The target is a GIY-YIG nuclease family protein from Pseudomonadota.

Target sequence: MYILKHGVKRNPERRWALPDRIFFGHGACAILAGAYLEHPPLEGFYAERILPAEDFSGNHIYVTDGVVAFDYHGYSGRDRLLEHHRKGWASRHPGWQCAIARVEFDLLDTAQLNQRKMLGPDQYLHDPVARACRFLQRVDHREAAARAFAIANGSKPAGAQSAAARLQGALR

Starting minibinder: MTAYDRLLASLIKAIMKKIEQKGGAKNLSQSEIDFAFDVIREVRPTSDDDDLWDAAIQLEEILVQ

This is the structural model for those sequences.
Amino acid sequence: MYILKHGVKRNPERRWALPDRIFFGHGACAILAGAYLEHPPLEGFYAERILPAEDFSGNHIYVTDGVVAFDYHGYSGRDRLLEHHRKGWASRHPGWQCAIARVEFDLLDTAQLNQRKMLGPDQYLHDPVARACRFLQRVDHREAAARAFAIANGSKPAGAQSAAARLQGALR
Amino acid sequence: MTAYDRLLASLIKAIMKKIEQKGGAKNLSQSEIDFAFDVIREVRPTSDDDDLWDAAIQLEEILVQ
């Protein structure tokens, strides 16, 4: 279960100070998806929403082409994203269930987001849309999506060499 | 469990040790946080290894605290 510290969620400065992956995974997921779709780095993507059954938390929004998905973790198989989310929530909430729905509202509209208990872009300490755009610019979308597609269809990545390069990623 | 899965398991253990050594996930650098989330993303198998999956979920819970 992925619950921010209570004081962090209520404090605009502490929320803004969160690292990007935590910021966009825990509160600003709709804004990341909305920024993606405003200037799509890949064609054929649309937003989907994980809607927990009544009285459960775990609302989430990601973009997908039906096979791969993108959220704060990066690109992965859509089914693997959904299973990860279910396992994370079900581990603390037995009987946790959800529906998946295509998003049909403007992900960057404050009133629409507020109706769904999410903050709109003008309710953050600074500009979260600009922050999302900078996050997206750091991603090699074509390469990452192609890799995720291959894994979703049963391919295994080259293990030790890929992991070794990522272990040295602090030099980037 | 594949060789890649064993590598991912060892990376999660190393990250957990670093978090403990630094006194909490709040003391990780941006690049260390990014690397941890990249490892978690790599674990998203459909259930072939429940222990690896549980380790990845536990790591993410620690990171968001």
């Amino acid at each position: 279960m992925y619950i921010l510290k209570h004081g962090v969620k209520r404090n605009p400065e502490r929320r803004w100070a969160l690292p990007d992956r935590i910021f966009f995974g825990h509160g600003a997921c709709a804004i990341l998806a909305g920024a993606y779709l405003e200037h799509p780095p890949l064609e054929g993507f649309y937003a989907e929403r994980i809607l927990p059954a009544e009285d459960f938390s775990g609302n989430h929004i990601y973009v997908t082409d039906g096979v791969v998905a993108f959220d704060y973790h990066g690109y992965s198989g859509r089914d693997r994203l959904l299973e990860h989310h279910r396992k994370g929530w079900a581990s603390r909430h037995p009987g946790w269930q959800c529906a998946i729905a295509r998003v049909e509202f403007d992900l960057l509209d404050t009133a629409q987001l507020n109706q769904r208990k999410m903050l709109g872009p003008d309710q953050y300490l600074h500009d979260p849309v600009a922050r999302a755009c900078r996050f997206l610019q750091r991603v090699d979308h074509r390469e990452a999506a192609a890799r995720a597609f291959a894994i979703a269809n049963g391919s295994k990545p080259a293990g030790a060499q890929s992991a070794a390069a990522r272990l040295q990623g602090a030099l980037r | 469990m594949t060789a890649y899965d064993r590598l991912l398991a060892s990376l999660i253990k190393a990250i957990m040790k670093k978090i403990e050594q630094k006194g909490g996930a709040k003391n990780l650098s941006q690049s260390e946080i990014d690397f941890a989330f990249d490892v978690i993303r790599e674990v998203r198998p459909t259930s072939d290894d429940d222990d690896l999956w549980d380790a990845a979920i536990q790591l993410e819970e620690i990171l968001v605290q």

All structures and outcomes below are computed predictions, and none has been confirmed by experiment.

## Mutant 1: Ser31Met

Ser31, in the binder's second helix, has no stable contact with the target. Ser31Met lowers predicted affinity and is dropped. Methionine finds no lasting partner either, so the contacts do not explain the loss.

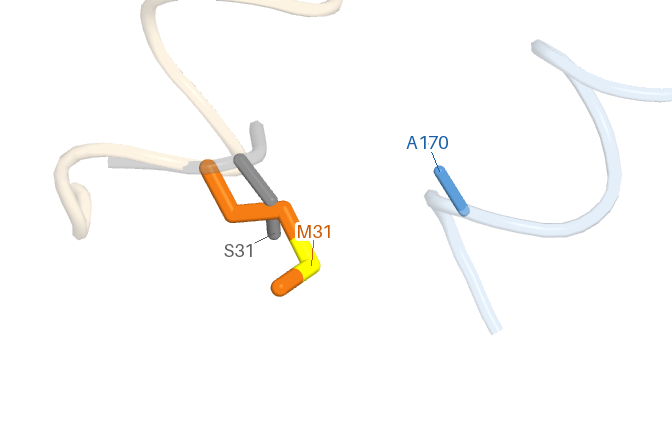
Ser31Met near target Ala170, with the old side chain gray, the new one orange and target residues blue. Here and below, any dashes link polar atoms that lie close in one sampled model; the text goes by what most predictions agree on, which may be fewer bonds.

## Mutant 2: Glu42Ile/Val64Asn

Binder Glu42, in helix 2, forms a salt bridge with target Arg147, while Val64, in helix 3, rests against target Tyr2, Ile22 and His26. Relative to the starting design, Glu42Ile/Val64Asn makes the predicted interaction far weaker and is discarded. The mutant cannot be placed reliably on the target. Losing the charge pair, putting an amide into a largely nonpolar contact, or both could be responsible.

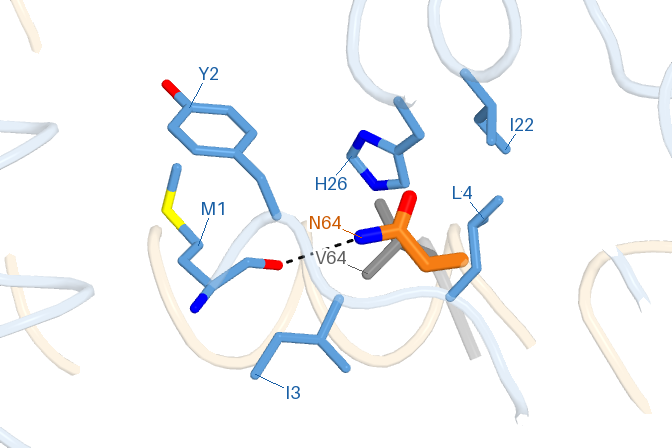
Val64Asn with target Tyr2, Ile22 and His26.

## Mutant 3: Ala9Leu/Gln58Asn

Neither Ala9 in binder helix 1 nor Gln58 in helix 3 contacts the target consistently. Following Ala9Leu/Gln58Asn, the binder is predicted to bind more strongly, and this mutant becomes the running best. Leu9 stays off the interface, Asn58 grazes target Arg92, and binder Asp34 gains a salt bridge with target Arg138. The benefit may be indirect and cannot be assigned to either change.

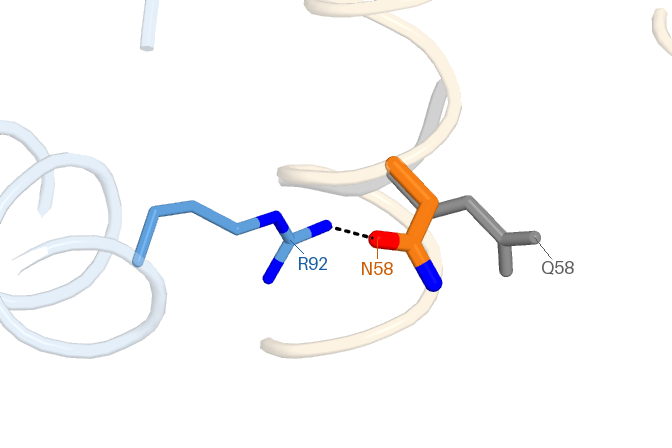
Gln58Asn with target Arg92.

## Mutant 4: Phe35Asp

Phe35, in binder helix 2, lies against target Leu167, Ala170 and Leu171. With Phe35Asp, the target is expected to find the binder a much looser partner, and the change is dropped. Aspartate keeps only Ala170, although binder Ile15 now reaches target Leu171. A short, charged side chain probably cannot cover this hydrophobic patch as the ring does.

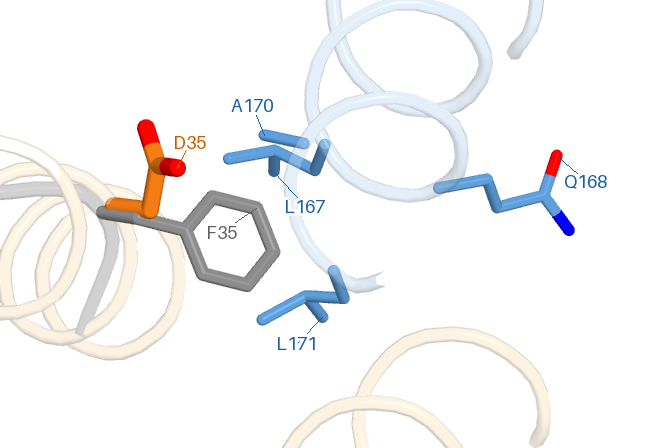
Phe35Asp with target Leu167, Ala170 and Leu171.

## Mutant 5: Tyr4Trp/Gln65Tyr

Tyr4, in binder helix 1, brushes target Arg147, Ala160, Ala163 and Ala164, and the terminal Gln65 skims target Ile3 and Lys5. Tyr4Trp/Gln65Tyr lowers predicted affinity and is not kept. Trp4 sits against target Ala160, while Tyr65 makes only glancing contacts. Binder Asp34 loses its bridge to target Arg138, which may contribute to the decline.

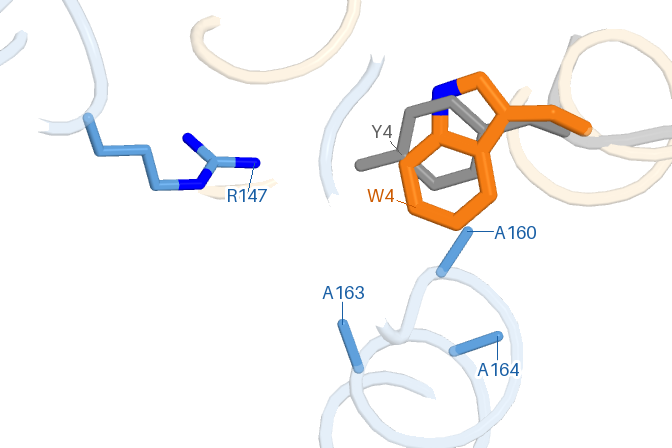
Tyr4Trp with target Arg147, Ala160, Ala163 and Ala164.

## Mutant 6: Gln30Asn

Gln30, in binder helix 2, lightly touches target Pro19, Asp20 and Arg138. Relative to the running best, Gln30Asn makes the predicted interaction stronger and is carried forward. The shorter amide grazes only Pro19, and binder Glu61 now packs against target Arg92. A smaller side chain may fit this edge better, but the contacts offer no clear explanation.

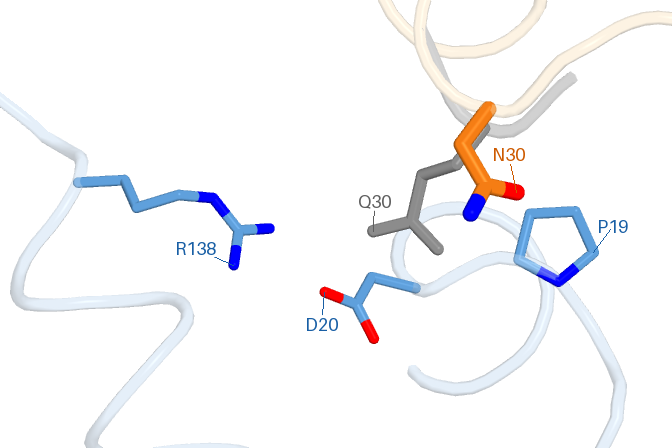
Gln30Asn with target Pro19, Asp20 and Arg138.

## Mutant 7: Arg41Ser/Glu60Ser

Arg41, in binder helix 2, lies against target His73 and Gly74 and hydrogen-bonds to the His73 backbone, close to the like-charged target Arg21. Glu60, in helix 3, hydrogen-bonds to target Tyr72 and His73. Following Arg41Ser/Glu60Ser, predicted binding is far weaker, and the pair is discarded. No dependable binding arrangement emerges. Serines are probably too short to reach this target loop, though their separate effects are unknown.

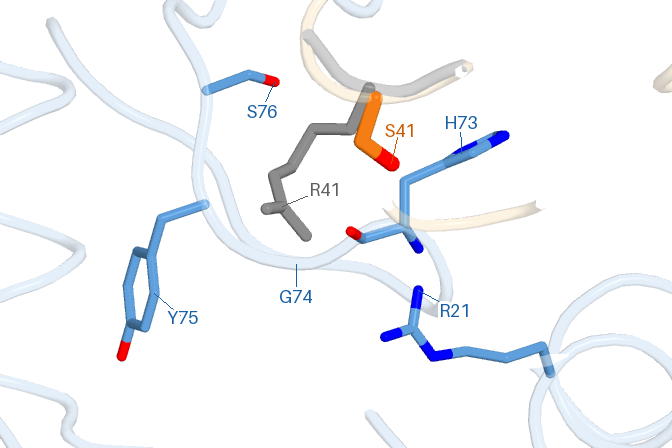
Arg41Ser laid onto the earlier design's pose, with target Arg21, His73 and Gly74.

## Mutant 8: Leu7Val

Leu7, in binder helix 1, rests on target Ala164. With Leu7Val, the target is expected to find the binder an essentially unchanged partner, so leucine stays. Valine only just reaches Ala164, suggesting that close packing here contributes little.

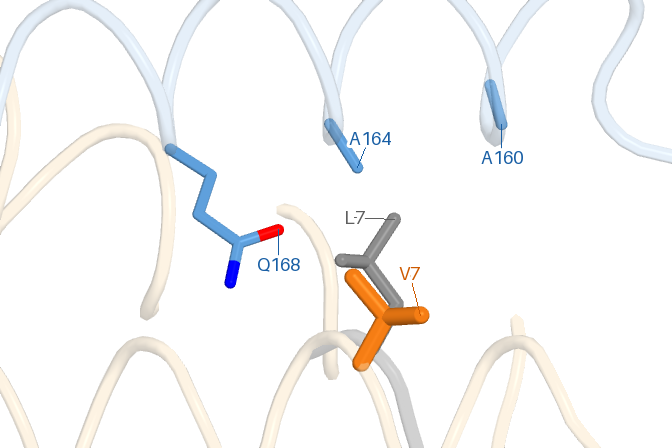
Leu7Val with target Ala160, Ala164 and Gln168.

## Mutant 9: Ser31Glu

Binder Ser31 still has no regular partner on the target. Ser31Glu leaves predicted affinity about the same and is not adopted. Glutamate makes no lasting contact, and binder Glu61 loses its packing against target Arg92. Neither longer side chain tried at position 31 engages the target.

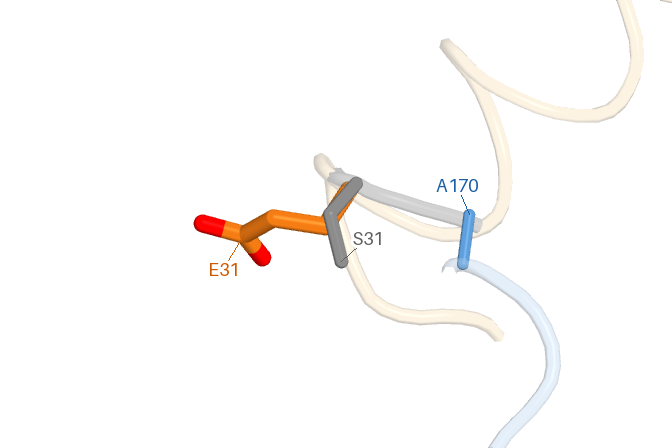
Ser31Glu near target Ala170.

## Mutant 10: Arg41Trp/Glu61Tyr

Binder Arg41 contacts target His73 and Gly74, and Glu61, in helix 3, forms a salt bridge with target Arg92. Relative to the running best, Arg41Trp/Glu61Tyr makes the predicted interaction far weaker and is dropped. Trp41 spreads over target Arg21, Tyr72, His73, Gly74 and Phe135, while Tyr61 touches Arg92 without the charge pairing. Binder Tyr4, Leu11 and Lys18 lose their respective contacts with target Pro157, Leu167 and Leu171. The bulky indole may shift the binder, trading distant contacts for local ones.

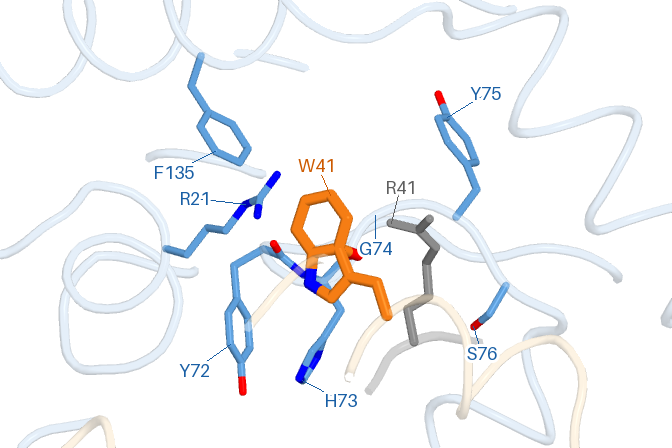
Arg41Trp with target Arg21, Tyr72, His73, Gly74 and Phe135.

## Mutant 11: Asp38Gln

Asp38, in binder helix 2, forms a salt bridge with target Arg21. Following Asp38Gln, the binder is predicted to bind much more weakly, and aspartate is retained. The mutant has no reliable placement on the target. Glutamine is longer and neutral, so the result suggests a need for a well-positioned negative charge, perhaps also to offset binder Arg41 near target Arg21.

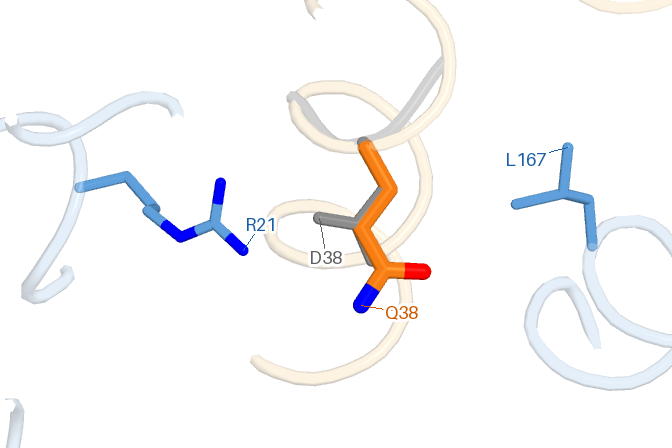
Asp38Gln laid onto the earlier design's pose, with target Arg21 and Leu167.

## Mutant 12: Pro45Thr

Pro45, late in binder helix 2, sits against target Ile151. With Pro45Thr, the target is expected to find the binder a tighter partner, and this mutant becomes the running best. Thr45 packs against target Ser76, and its backbone hydrogen-bonds to target Arg80. In binder helix 3, Trp53 trades target Lys87 for Glu83, while Ile57 and Glu60 gain packing against target His84 and His73, respectively. Removing the rigid proline ring may let this region settle more closely onto the target.

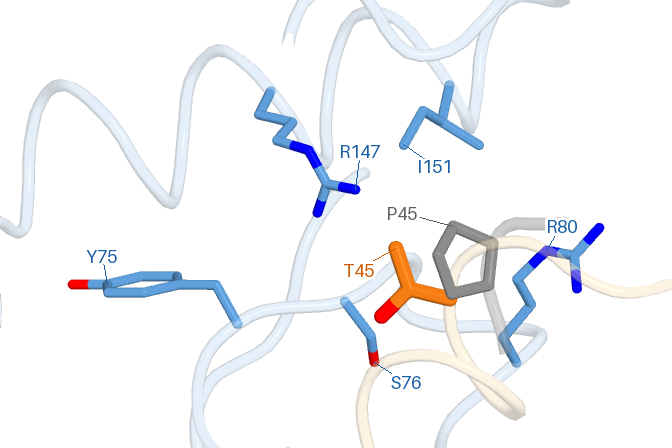
Pro45Thr with target Ser76, Arg80 and Ile151.

## Mutant 13: Thr45Val

Binder Thr45 contacts target Ser76 and, through its backbone, Arg80. Thr45Val keeps predicted affinity roughly unchanged, and threonine stays. The similarly shaped valine preserves both contacts, so the earlier gain probably comes from shape or backbone freedom rather than the hydroxyl.

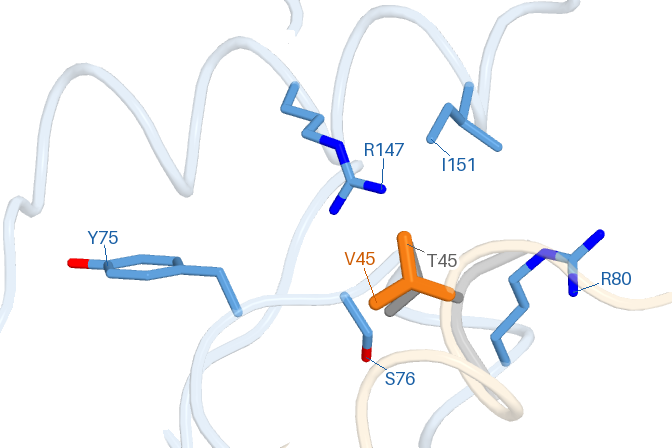
Thr45Val with target Ser76 and Arg80.

## Mutant 14: Tyr4Trp/Glu61Tyr

Binder Tyr4 skims the target surface around Ala160, and Glu61 touches target Met1 and pairs with Arg92. Relative to the running best, Tyr4Trp/Glu61Tyr makes the predicted interaction neither clearly stronger nor weaker, and it is not kept. Trp4 covers target Ala160, Ala163 and Ala164, Tyr61 leans on target Arg92, and binder Arg44 loses its hydrogen bond to target His84. Gains and losses may cancel. Tolerance of this pair hints that Gln65Tyr and Arg41Trp drive the declines in mutants 5 and 10, although the backgrounds differ.

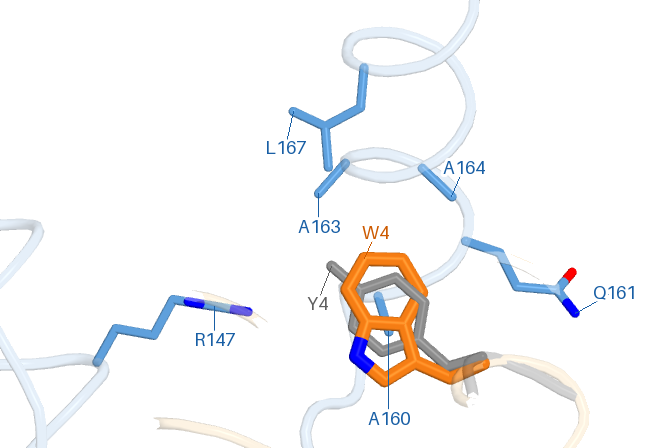
Tyr4Trp with target Ala160, Ala163 and Ala164.

## Mutant 15: Phe35Tyr

Binder Phe35 now rests on target Leu167 and Leu171. Following Phe35Tyr, the binder is predicted to bind about as strongly as before, so phenylalanine stays. Tyrosine keeps both leucine contacts, adds target Ala170 and hydrogen-bonds to the Leu167 backbone. Taken with the aspartate result, this suggests that the ring's hydrophobic coverage matters and the extra hydrogen bond adds little.

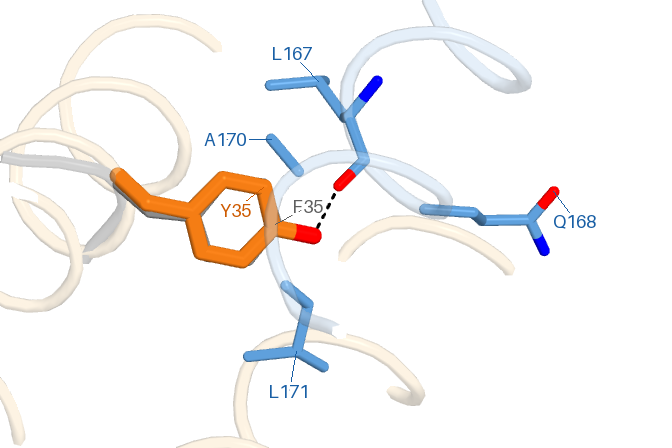
Phe35Tyr with target Leu167, Ala170 and Leu171.

## Mutant 16: Leu63Ile

Leu63, in binder helix 3, makes marginal contact with target Ile22. With Leu63Ile, the target is expected to find the binder much the same partner, and the change is not adopted. Isoleucine is equally peripheral, which probably explains the tolerance. Binder Arg44 exchanges its hydrogen bond to target His84 for one to the Gly74 backbone.

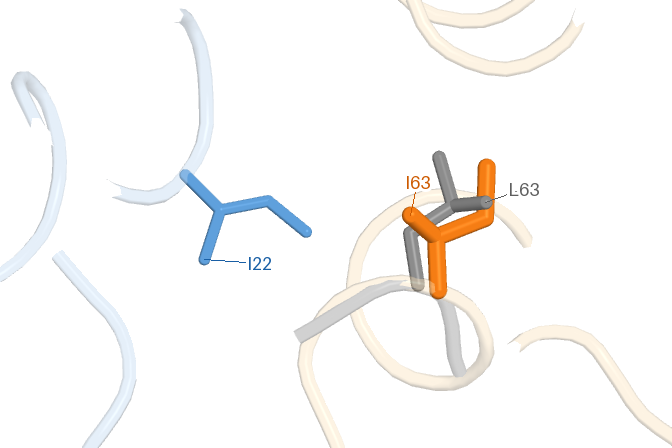
Leu63Ile with target Ile22.

## What the predictions favor

The best design is mutant 12, which carries Ala9Leu/Gln30Asn/Pro45Thr/Gln58Asn. It has a confidently modelled interface and is predicted to bind far better than the starting design.

Final sequence: MTAYDRLLLSLIKAIMKKIEQKGGAKNLSNSEIDFAFDVIREVRTTSDDDDLWDAAINLEEILVQ

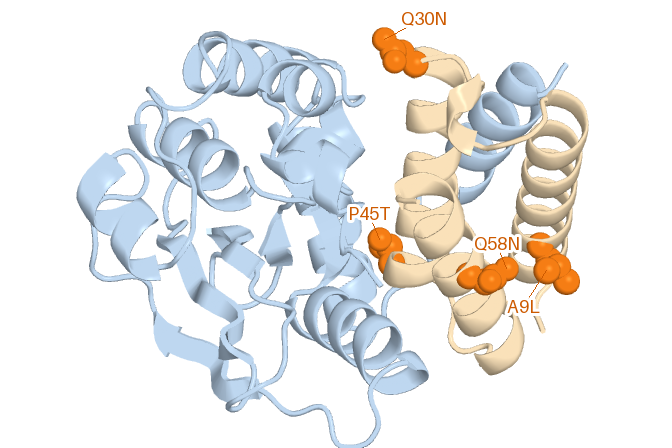
The final complex, with the target pale blue, the binder pale orange and the side chains that differ from the start as orange spheres.

Binder helices 2 and 3 carry most of the interface. The clearest single-change evidence favors aspartate at 38 opposite target Arg21, an aromatic ring at 35 over target Leu167 and Leu171, and threonine or valine at 45 beside target Ser76 and Arg80. Asparagine is also preferred to glutamine at 30. Paired changes support, less directly, keeping binder Arg41 and Glu60 at the target's Tyr72–Gly74 loop, Glu42 opposite target Arg147, and a nonpolar Val64 against target Tyr2.

Several modelled contacts remain untested. Binder Arg44 reaches target Asp71, His73, Ser76 and His84, while binder Phe37, Trp53 and Ile57 supply hydrophobic packing. Binder Asp34, Asp48 and Asp50 pair with target Arg21, Arg80 and Lys87, respectively.

Overall, the predictions favor acidic side chains facing the target's basic residues and nonpolar ones over its hydrophobic patches. They argue against aspartate at 35, methionine at 31, neutralizing 38, restoring proline at 45, and shortening 41 and 60 together. Conservative changes at 7 and 63 are tolerated, and added aromatic bulk brings no predicted gain in any mutant tried.